Designing a minibinder against adenosine 5'-phosphosulfate reductase from Cytophagales

Target sequence: MDSIKGFSQVDFENYSIEDRVRWVFDHFAEEEILMTSSFGSSSALLLHLIHKISPNHPIYFLDTGYHFEETKAYKDKLQAQLGLNVKTIGAPKNKHRFTEENYTYQHNQDLCCFINKVEPLAKLRESHKIWLSGLFKYQNENRKNLTFFDQKEDILKVYPLLDMTPEEVHAYFFIHELPSHKLVAKGYSSIGCTHCTEKGSGREGRWTGNAKVECGIHL

Starting binder sequence: VEDEEEEEEEEEFEELLRELKQILQRFRKYFKKNGGDPEEEEEIIEVIEEFFIYQARRRRARRR

All structures and effects on binding described here were computed by modelling the interface, not measured.

The first design carried E50R, in the binder's second helix. Glu50 had rested against the target's Phe114, close to the like charge of Glu119. The change was predicted to help binding, and the design became the parent sequence. Arg50 kept the Phe114 contact and formed a salt bridge with Glu119. Replacing repulsion with attraction probably outweighed having the target's positive Lys95 nearby.

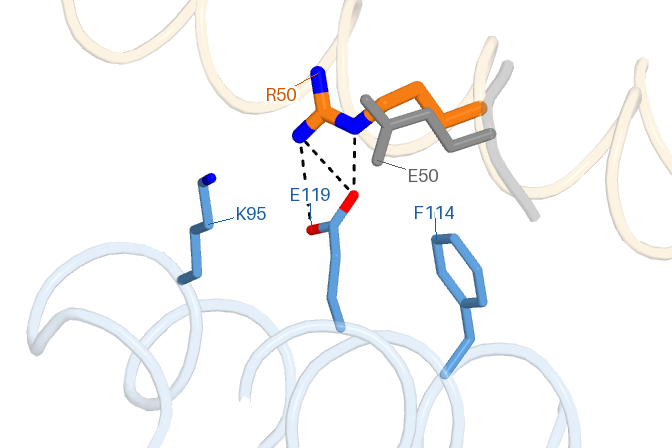
E50R beside target Lys95, Phe114 and Glu119, with the old side chain gray, the new one orange and target residues blue. Each close-up shows one of several predicted models, with close polar atoms joined by dashes; the text follows the consensus of the predictions, so the two can differ.

The next design combined R26W, in the first helix, with E43W, I44R and R58A in the second. On the target, Arg26 had hydrogen-bonded to His107 and Glu43 to Asn94, Ile44 had touched Lys95 and Phe98, and Arg58 had paired with Asp110. Given these mutations, the binder was expected to bind far worse, and they were dropped. No reliable pose emerged, although putting arginine beside the target's Lys95 was one plausible liability.

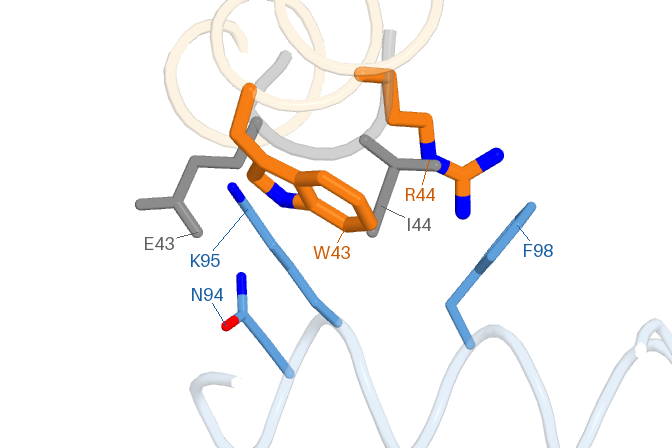
E43W and I44R with target Asn94, Lys95 and Phe98.

F27L, F51E and R58M came next. Phe27 had leaned on the target's Phe98, Phe51 had covered Asp110, Leu111 and Phe114, and Arg58 had formed a salt bridge with Asp110. Predicted affinity fell sharply, so the parent sequence stayed. The binder could not be placed with confidence. Glu51 would have brought negative charge to a largely hydrophobic patch beside an aspartate, a likely but unisolated cause.

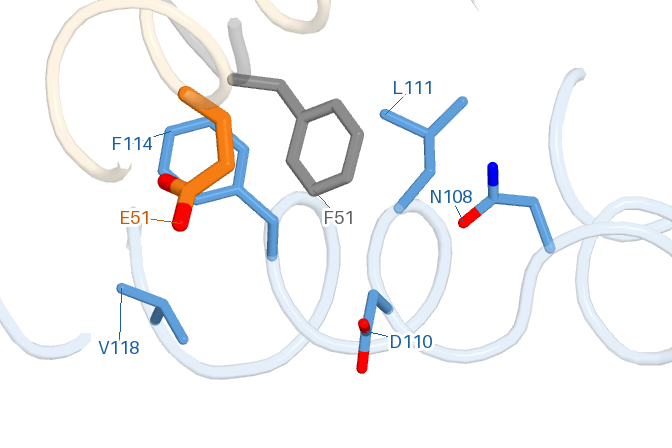
F51E, overlaid on the parent's pose, with target Asn108, Asp110, Leu111, Phe114 and Val118.

E42R and A61R altered two residues of the second helix that had no steady contact with the target. The computed effect on binding was positive, and both were carried forward. Neither arginine made a lasting contact in this model, so the contacts did not explain the gain.

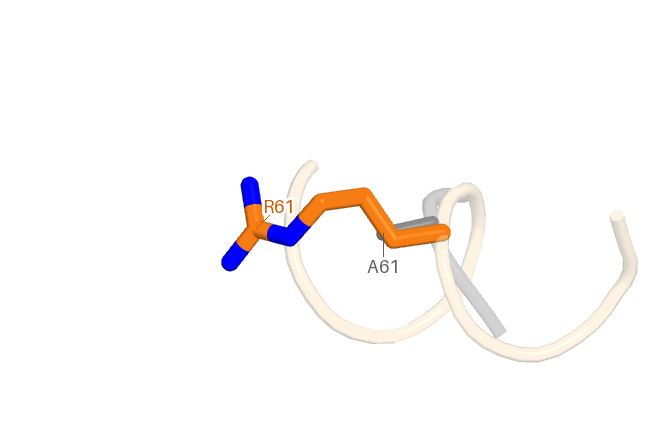
A61R, with no target residue near enough to be drawn.

Another design joined I23E, Q25A, F51Y and R58L. Ile23 had touched the target's Asn108 and Leu111, Gln25 had no steady partner, Phe51 had covered Asp110, Leu111 and Phe114, and Arg58 had paired with Asp110. The prediction placed this design above the parent sequence, which it replaced. Glu23 kept the packing and added hydrogen bonds to the target's His107 and Asn108, while Tyr51 preserved the aromatic contacts. Ala25 and Leu58 made no steady contact, and the binder's Arg26 and Gln55 each lost a hydrogen bond. The new bonds from Glu23 may have offset these losses, but no mutation could be credited alone.

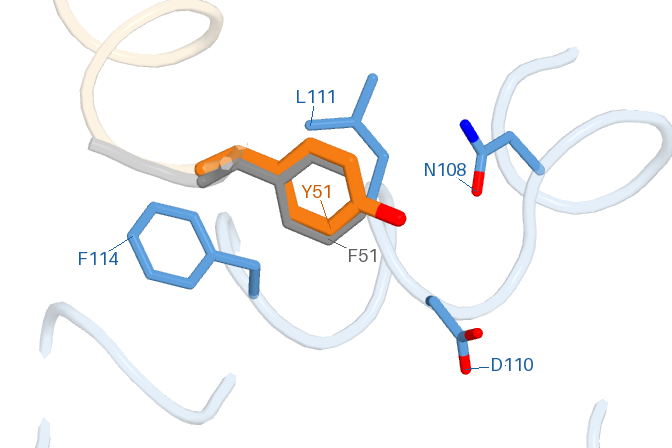
F51Y with target Asn108, Asp110, Leu111 and Phe114.

E23D then shortened the glutamate that had bonded to the target's His107 and Asn108 and touched Leu111. One would expect this variant to bind much more weakly than the parent sequence, and it was set aside. Asp23 kept Asn108 and Leu111 but lost His107, and the binder's Tyr30 came away from the target's Phe98 and Asn102. Aspartate probably offered neither the reach of glutamate nor the hydrophobic bulk of the original isoleucine.

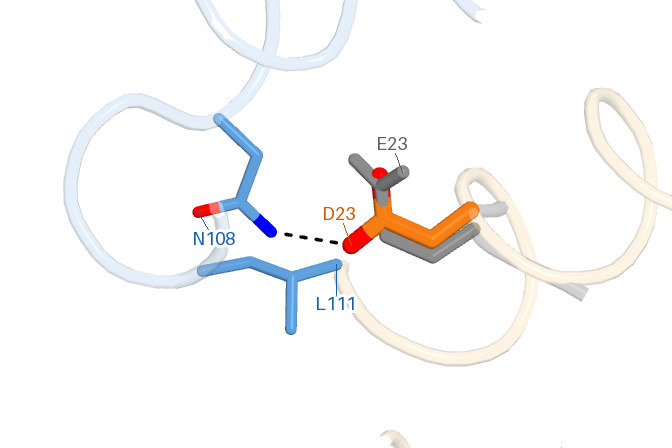
E23D, with the parent overlaid on the new pose, beside target Asn108 and Leu111.

R26K, Y30Q, V47I and R61Q were made together. In the parent's model, Arg26 lay against the target's His107, Tyr30 against Phe98, Glu101 and Asn102, and Val47 against Phe114 and Ile115, while Arg61 now paired with Glu153. The changes were predicted to hurt binding severely and were not kept. Lys26 and Ile47 gained neighbors, but Gln30 left Phe98 and only grazed its other partners, and Gln61 gave up the salt bridge. Those losses plausibly outweighed the added packing.

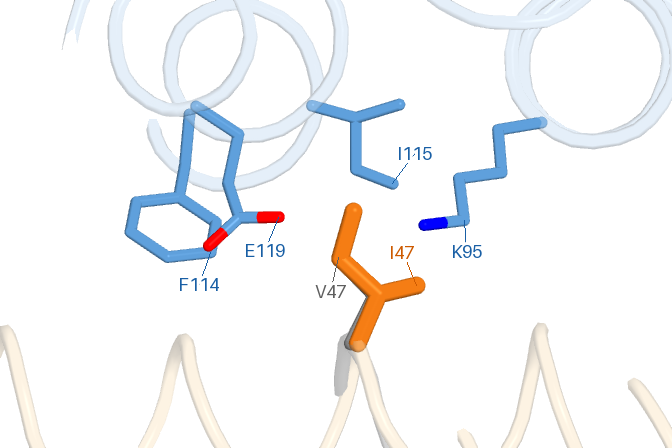
V47I with target Lys95, Phe114, Ile115 and Glu119.

The following design carried R26Y, F27M, I44K and R50E. Arg26 had touched the target's His107, Phe27 had met Phe98, Ile44 had contacted Lys95 and Phe98, and Arg50 had paired with Glu119. With these mutations the binder was predicted to bind far worse, leaving the parent sequence in place. The model settled on no dependable pose. Glu50 reversed an earlier gain, and Lys44 would have faced the target's Lys95, so repulsion may have contributed.

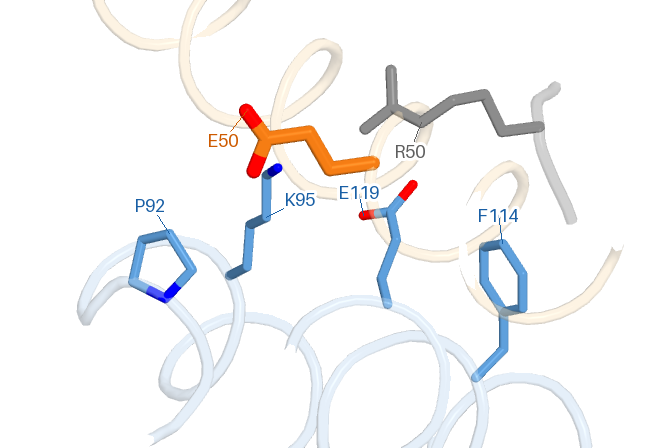
R50E, overlaid on the parent's pose, with target Pro92, Lys95, Phe114 and Glu119.

E40D, E43D and R50H all fell in the second helix. Glu40 had only brushed the target's Asn94 and Arg97, Glu43 had bonded to Asn94, and Arg50 had met Phe114 and Glu119. Modelled affinity was essentially unchanged, and the parent sequence was retained. Both aspartates bonded to Asn94, and Asp40 paired with Arg97. His50 kept Phe114, losing the Glu119 salt bridge but also the like charge near Lys95. Gains and losses apparently cancelled.

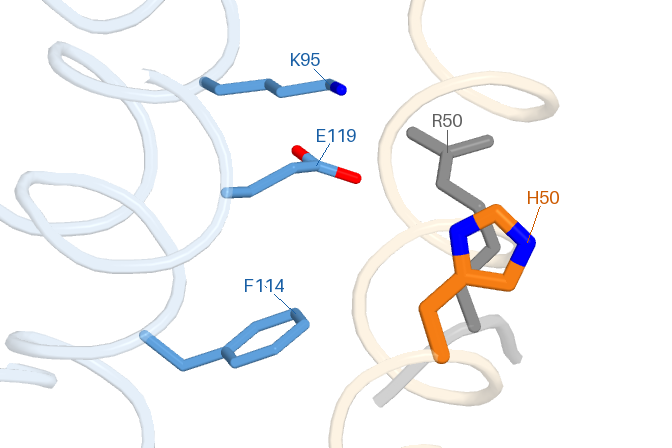
R50H with target Lys95, Phe114 and Glu119.

R26F and F27Y changed neighbors in the first helix that had rested on the target's His107 and Phe98, respectively. The predicted effect on binding was negative, and the pair was discarded. Both new rings kept the same partners, so the contacts offered no clear explanation.

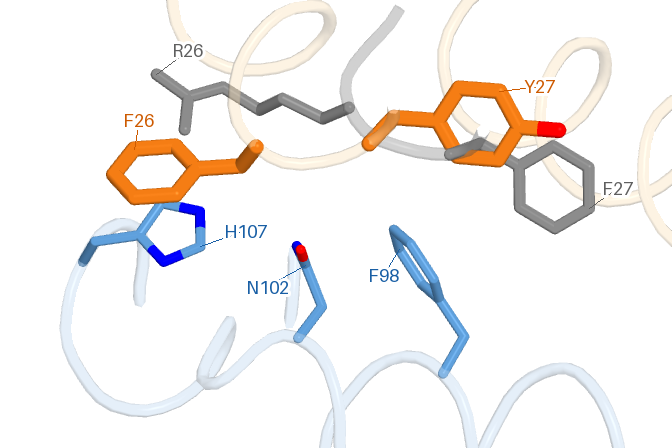
R26F and F27Y with target Phe98, Asn102 and His107.

R26K was next paired with I48Y. Arg26 had lain against the target's His107, and Ile48, in the second helix, against Phe98. The design was computed to bind far less well than the parent sequence and went no further. Its pose was unresolved. Lys26 had allowed a pose before, which suggested, without proving it, that the bulky Tyr48 crowded the interface.

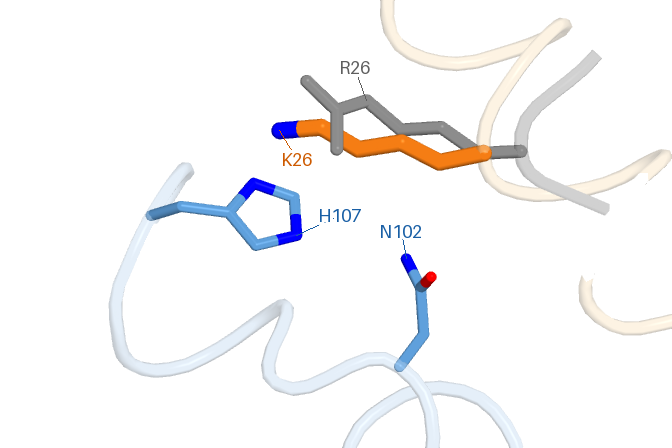
R26K with target Asn102 and His107.

E23Y, F27E, N34Y and Q55H followed. Glu23 had bonded to the target's His107 and Asn108, Phe27 had touched Phe98, and Asn34 and Gln55 had skimmed Glu101 and Asp110, respectively. One would expect much weaker binding from this variant, and the parent sequence stood. Tyr23 lost the His107 bond and Glu27 lost Phe98, while Tyr34 stayed marginal and His55 settled against Asp110. A charge beside the target's exposed phenyl ring was probably a poor match.

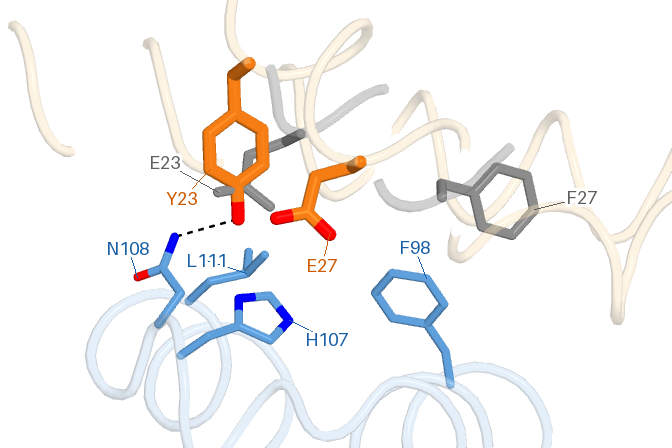
E23Y and F27E with target Phe98, His107, Asn108 and Leu111.

A further design combined F27I, V47N, I48Y and Y54F. Phe27 and Ile48 had both touched the target's Phe98, Val47 had met Phe114 and Ile115, and Tyr54 had met Phe114 and Val118. The changes were predicted to hurt binding badly and were abandoned. As before with Tyr48, no trustworthy pose was found, though placing polar Asn47 on a hydrophobic surface may also have mattered.

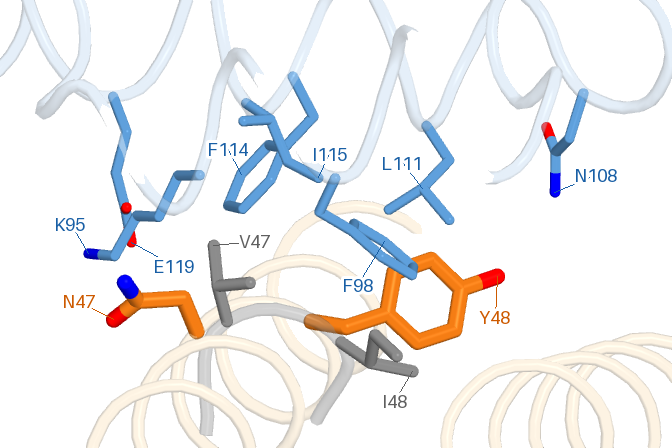
V47N and I48Y, overlaid on the parent's pose, with target Lys95, Phe98, Asn108, Leu111, Phe114, Ile115 and Glu119.

I48V removed one carbon from the isoleucine that had touched the target's Phe98. Given this mutation alone, the binder was expected to bind worse, so isoleucine stayed. Val48 made no steady contact and was presumably too short to reach the ring.

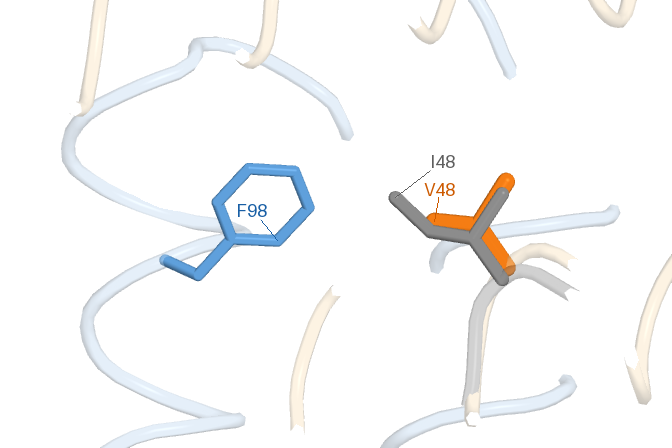
I48V with target Phe98.

F27A, Y30L and R64Q were tried together. Phe27 and Tyr30 had shared the target's Phe98, Tyr30 had also touched Asn102 and bonded to Glu101, and Arg64, at the binder's tip, had no steady partner. Predicted affinity improved, making this the parent sequence. Ala27 and Leu30 kept the packing partners, without the hydrogen bond, and Gln64 remained free. The binder's Phe31 now reached the target's Phe98, Arg26 reached Asn102, and Ile48 reached Leu111. Smaller side chains may have let the helices sit closer, though none was tested alone.

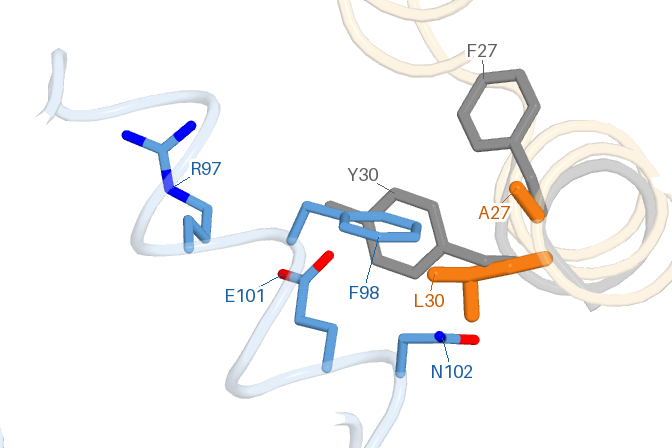
Y30L and F27A with target Arg97, Phe98, Glu101 and Asn102.

Y51L replaced the ring that had spanned the target's Asp110, Leu111 and Phe114. Its computed effect on binding was negative, and tyrosine was kept. Leu51 lost Asp110, and despite some new hydrogen bonds elsewhere, the binder's Ile48 left Phe98 and Glu19 lost its bond to Asn108. A broad aromatic ring seemed to fill this site better.

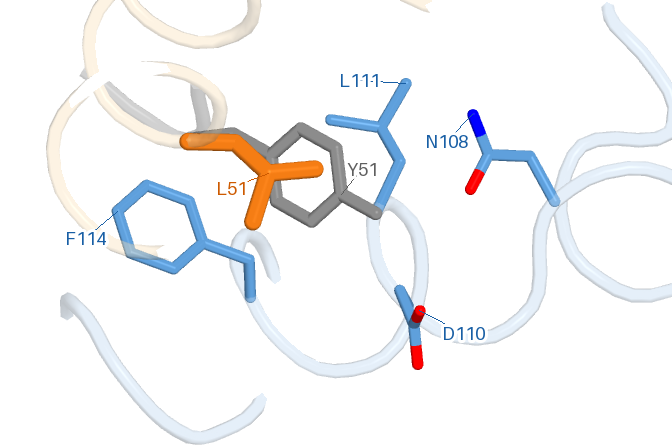
Y51L with target Asn108, Asp110, Leu111 and Phe114.

The best design therefore carried I23E, Q25A, F27A, Y30L, E42R, E50R, F51Y, R58L, A61R and R64Q. It was predicted to bind far better than the starting binder, with a confidently modelled interface.

Final binder sequence: VEDEEEEEEEEEFEELLRELKQELARARKLFKKNGGDPEEEREIIEVIERYFIYQARLRRRRRQ

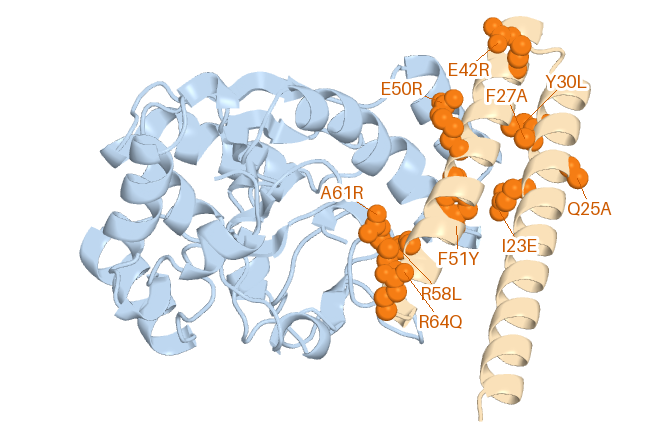
The final complex, with the target pale blue, the binder pale orange and side chains that differ from the start as orange spheres.

Taken together, the predictions favored hydrophobic cover for the target's Phe98, Leu111, Phe114 and Ile115. On the binder, Ala27, Leu30, Phe31, Ile44 and Ile48 gathered around Phe98, while Val47, Tyr51 and Tyr54 covered Phe114 and its neighbors. Single mutations supported isoleucine over valine at 48, an aromatic ring over leucine at 51, glutamate over aspartate at 23, and arginine over glutamate at 50.

Around this core, the favored design used polar side chains. The binder's Glu19, Glu23 and Arg26 bonded to the target's Asn102, His107 and Asn108 region, Glu43 bonded to Asn94, and Arg50 and Arg61 paired with Glu119 and Glu153. The predictions argued against negative charge facing Glu119 and against shortening residues 23 or 48. Less certainly, because these came in combinations, they disfavored charge at 27, 44 or 51, polar residues at 30 or 47, tyrosine at 48, and replacing Arg26.